Designing a minibinder for a UspA domain-containing protein

The target is a UspA domain-containing protein from unclassified Betaproteobacteria.

Target sequence: MLRILVPIDGSEHALVAVQEVIQLAAKLAQPAEVLLLNVQHPVPAKFLLLGKGTPSDKRELEAPLREAGEETLQPARDLLERAKITHACHVELGHPAETIAKFARTFHCEMIVMATRGLNAGAGLLLGSVATKVVHLAEIPVLLVR

Starting binder: SKLKAMLEKKLKRMLDNFFAAVAEYKELIANASGEERERLKKEAKRVLQKKVADFFAVHAEIEAADQ

All structures and binding effects described here are computed predictions, and none is an experimental result.

1. What happens when the binder's second helix takes K to L at position 45 and F to Q at position 55? The pair is predicted to impair binding, so the starting design remains the incumbent. One replacement removes a charge and the other trades an aromatic ring for an amide, but neither design has a reliable placement on the target, so no contact explains the loss.

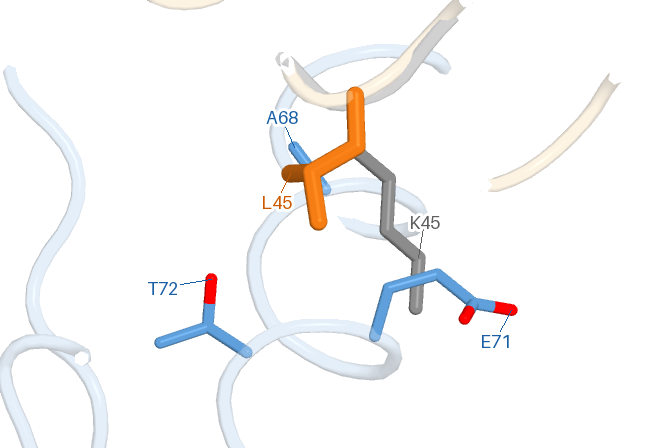
K to L at binder position 45 near target A68, E71 and T72, with the old binder laid onto the new pose; close-ups show old side chains in gray, new ones in orange and target residues in blue. Throughout, dashed lines are the polar contacts of just the one model drawn; the description keeps to bonds found in a majority of the models.

2. How does L to F at position 15, in the first helix, fare? Predicted binding is about the same, and the incumbent stays. The side chain becomes larger and aromatic while remaining hydrophobic, yet the binder's position on the target is as uncertain as before.

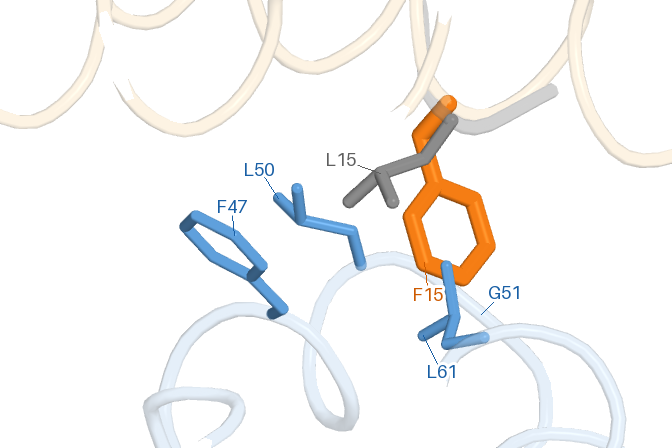
L to F at binder position 15, with target F47, L50, G51 and L61.

3. What about L to F at position 11, one helical turn earlier? This variant scores below the incumbent and is dropped. A rigid ring may be harder to accommodate here than leucine, though without a dependable model of either complex that is only a guess.

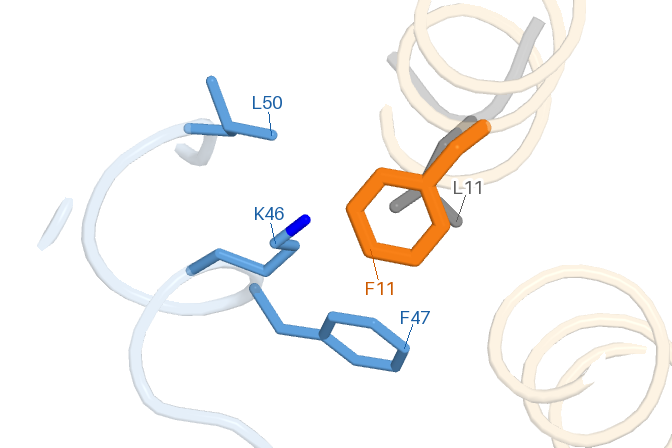
L to F at binder position 11, with target K46, F47 and L50.

4. What comes of K to F at position 12 with L to Q at position 48? Expected affinity hardly moves, and neither replacement is kept. The first helix gains a hydrophobic group and the second loses one. The binding mode stays unresolved, and the two effects could either be small or cancel out.

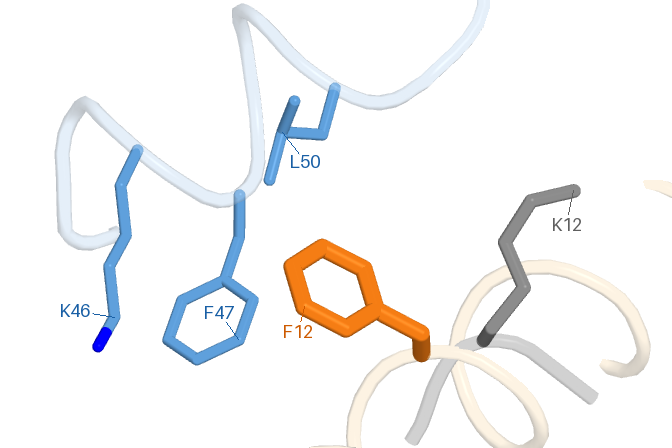
K to F at binder position 12, with target K46, F47 and L50.

5. How does the binder respond to F to W at position 18 and H to K at position 59? It is predicted to bind more weakly, and the incumbent stands. The first helix receives a bulkier ring and the second a flexible, positively charged chain. There are no trustworthy contacts before or after to show which matters.

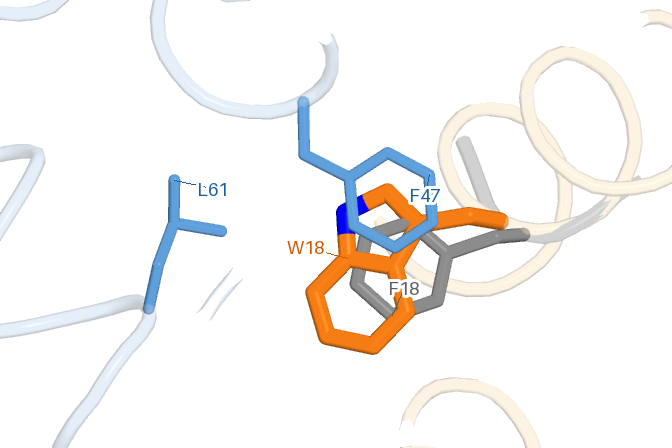
F to W at binder position 18 near target F47 and L61, with the old binder laid onto the new pose.

6. What does E to R at position 63 do? The replacement is expected to reduce affinity and is set aside. It reverses a charge near the end of the second helix, but with both complexes poorly defined, the loss cannot be traced to any target residue.

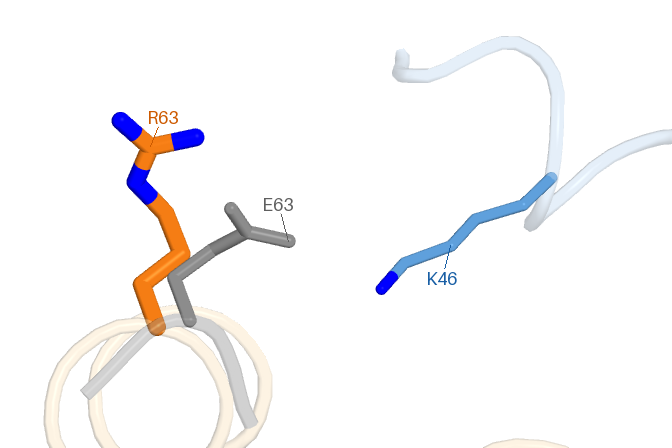
E to R at binder position 63, with target K46.

7. What follows from Q to M at position 49, in the second helix? It is predicted to improve binding, and the variant becomes the incumbent. Where the glutamine design had no settled placement, this one docks with confidence, and M49 lies against target P64, E67, A68 and E71. Methionine is about as long as glutamine but nonpolar, so it plausibly suits the proline, the alanine and the carbon stems of the glutamates along this target helix.

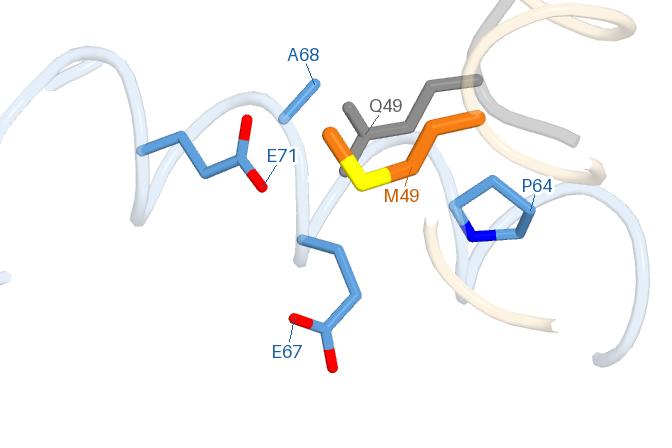
Q to M at binder position 49, with target P64, E67, A68 and E71.

8. With M49 carried forward, what is the effect of E to R at position 8 and K to R at position 26? The design scores far below the incumbent and is discarded. In the incumbent's first helix, E8 just grazes target K46, while K26 forms a salt bridge with target E60. The variant no longer docks convincingly. R8 may repel K46, and R26 keeps its charge but may fit the bridge less well; this round cannot separate them.

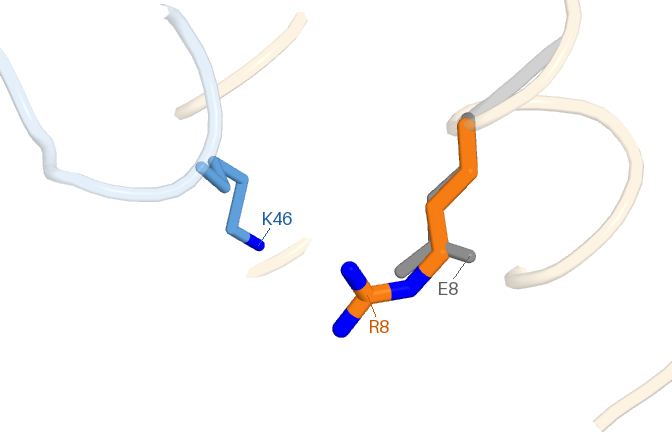
E to R at binder position 8 near target K46, with the variant laid onto the incumbent's pose.

9. How do F to Y at position 18 and A to S at position 20 work out? Together they are predicted to diminish binding, so neither stays. Binder F18 rests on target E60, L61 and P64. Tyrosine keeps the first two and adds a hydrogen bond to the backbone of E60, but loses P64. The new bond may not repay the lost packing. Position 20 has no lasting target contact in either form, though serine could make the helix less stable.

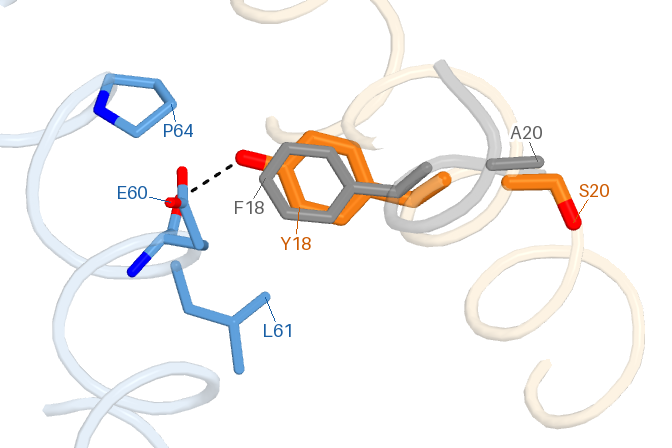
F to Y at binder position 18 and A to S at position 20, with target E60, L61 and P64.

10. What if F to L at position 18 comes with H to F at position 59? The binder is predicted to bind much more weakly, and the incumbent holds. F18's contacts with target E60, L61 and P64, and H59's with target P44 and F47, give way to an uncertain placement. Leucine may cover too little surface, or phenylalanine may fit poorly where the smaller, polar histidine sits.

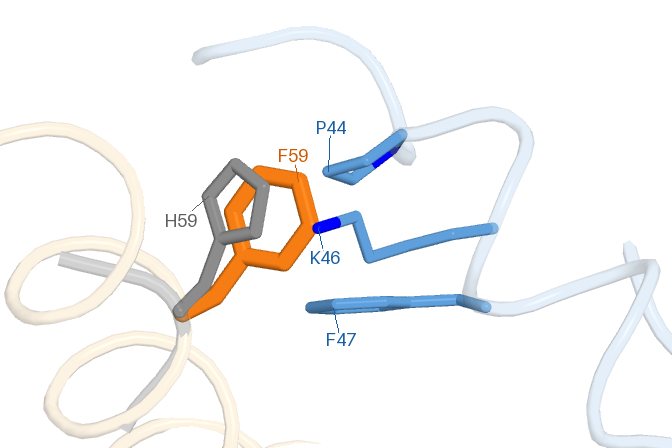
H to F at binder position 59 near target P44, K46 and F47, with the variant laid onto the incumbent's pose.

11. Where do F to L at position 19 and F to G at position 55 lead? They are expected to reduce affinity sharply and are rejected. In the incumbent, F19 meets target D57 and L61, and F55 meets target F47 and L61. The variant has no dependable binding mode. Both replacements take hydrophobic bulk away from target L61, and glycine also tends to destabilize helices, so either could contribute.

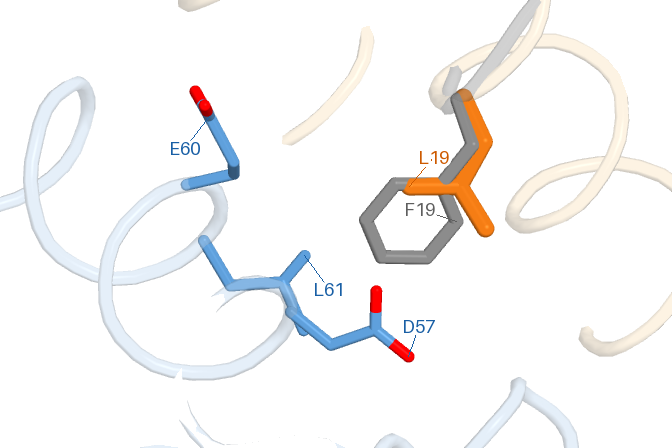
F to L at binder position 19 near target D57, E60 and L61, with the variant laid onto the incumbent's pose.

12. What is the result of F to I at position 18 plus F to M at position 56? The combination scores well below the incumbent and goes no further. Binder F56 spans target H41, P44, F47 and L65, where a loop meets the helices, while F18 covers target E60, L61 and P64. With both rings gone, the docking becomes unreliable. Their broad, flat faces may be hard to mimic with aliphatic chains, though neither replacement is tested alone.

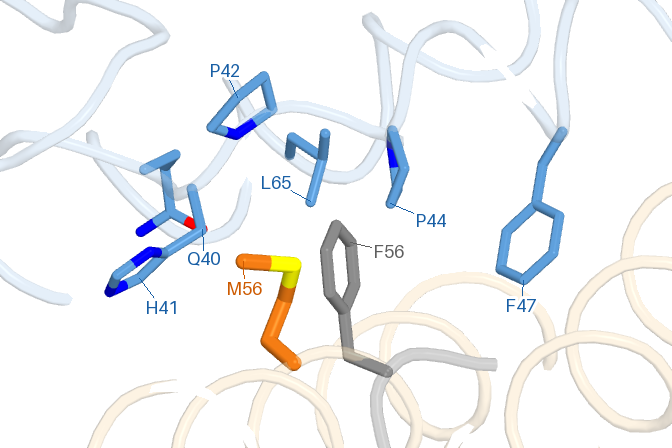
F to M at binder position 56, with target Q40, H41, P42, P44, F47 and L65.

13. What does F to Y at position 55 do by itself? It is predicted to impair binding severely, and the incumbent is unchanged. F55 sits against target F47 and L61, whereas the tyrosine variant finds no convincing placement. The only addition is a hydroxyl, which suggests that this hydrophobic spot lacks either the room or a hydrogen-bonding partner for it.

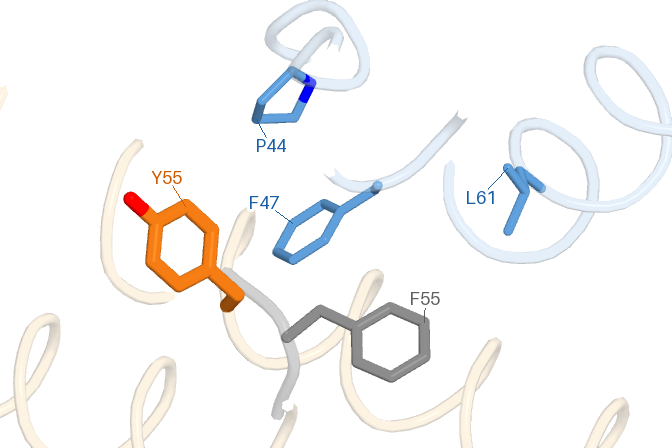
F to Y at binder position 55, with target P44, F47 and L61.

14. How does E to S at position 8 go with F to M at position 18? Predicted affinity falls steeply, so both are dropped. The incumbent's light touch from E8 to target K46 and its F18 packing on target E60, L61 and P64 are replaced by an ill-defined complex. Serine gives up a negative charge near the lysine and methionine gives up the ring; their shares of the loss are unknown.

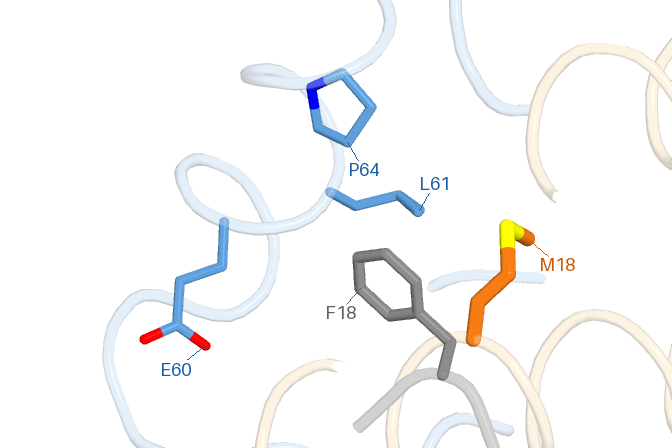
F to M at binder position 18, with target E60, L61 and P64.

15. What changes with L to I at position 48? The variant scores about level with the incumbent and is not adopted. L48 only brushes target P64, while I48 packs against it, and binder K45 gains a contact with target E71. These additions bring no clear predicted benefit. Along with the glutamine in round 4, this suggests a tolerant position.

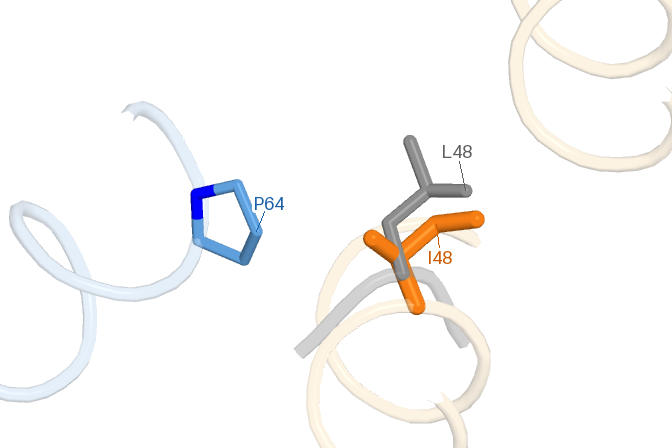
L to I at binder position 48, with target P64.

16. What about two neighbors, F to Q at position 18 and F to V at position 19? They are predicted to diminish binding greatly, and the incumbent remains. The two rings jointly cover target D57, E60, L61 and P64, and without them the binder's placement is in doubt. A polar amide and a short branched chain probably cover this stretch of target helix poorly.

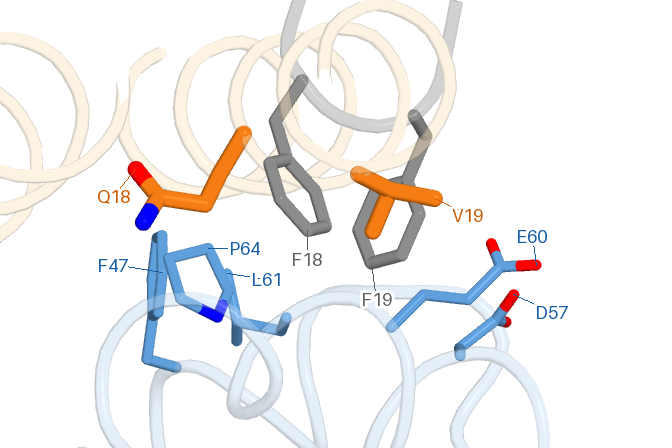
F to Q at binder position 18 and F to V at position 19, with target F47, D57, E60, L61 and P64.

17. What comes of F to L at position 55 and A to L at position 65? The pair is predicted to boost binding substantially and gives a new incumbent. Binder L55 keeps the contact with target F47 but gives up target L61, and binder L11 gains packing on target K46. Binder position 65 makes no steady target contact before or after. The smaller, still hydrophobic L55 may let the helices seat better, but the contacts do not clearly explain the gain, and neither replacement can take the credit alone.

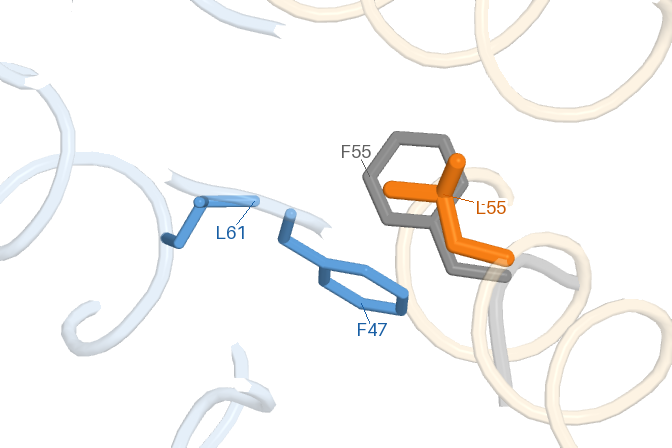
F to L at binder position 55, with target F47 and L61.

The best design overall carries Q to M at position 49, F to L at position 55 and A to L at position 65. It has a confidently modelled interface and is predicted to bind far more tightly than the starting design.

Final binder: SKLKAMLEKKLKRMLDNFFAAVAEYKELIANASGEERERLKKEAKRVLMKKVADLFAVHAEIEALDQ

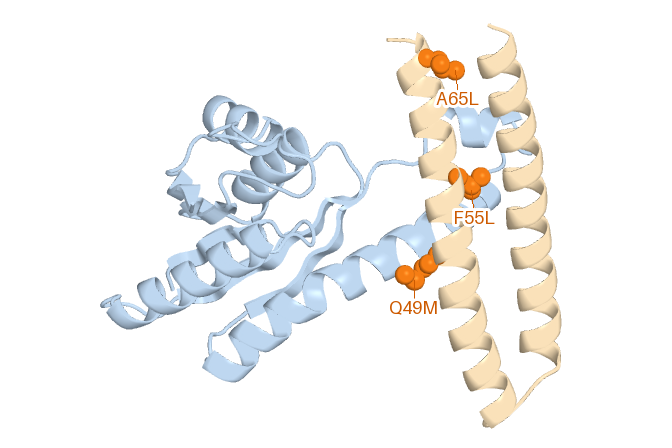
The final complex, with the target in pale blue, the binder in pale orange and the side chains that differ from the start as orange spheres.

What does this target want from a binder? The predictions favor a mostly hydrophobic face across two helices. On the binder's first helix, L11, L15 and the stem of K12 cover the target patch formed by K46, F47 and L50, while F18, F19 and V22 cover target D57, E60, L61 and P64. Salt bridges flank them, from binder E8 to target K46 and from binder K26 to target E60, which favors an acid at position 8 and lysine at 26.

On the second helix, the clearest single gain is the long, nonpolar M49, against target P64, E67, A68 and E71. Nearby, binder K45 rests on target E67, L48 on target P64, and V52 on target P64 and L65. Binder L55, F56 and H59 gather around target F47, with F56 also reaching target H41, P44 and L65, and H59 reaching target P44. Leucine is favored at position 55, at least alongside leucine at binder position 65.

The predictions argue against tyrosine at position 55, phenylalanine at 11 and arginine at 63, each tested alone. They also favor keeping phenylalanine at 18, 19 and 56 and histidine at 59, with less certainty, because every unfavorable result there comes from paired replacements. An extra hydrogen bond or packing contact does not by itself ensure better predicted binding.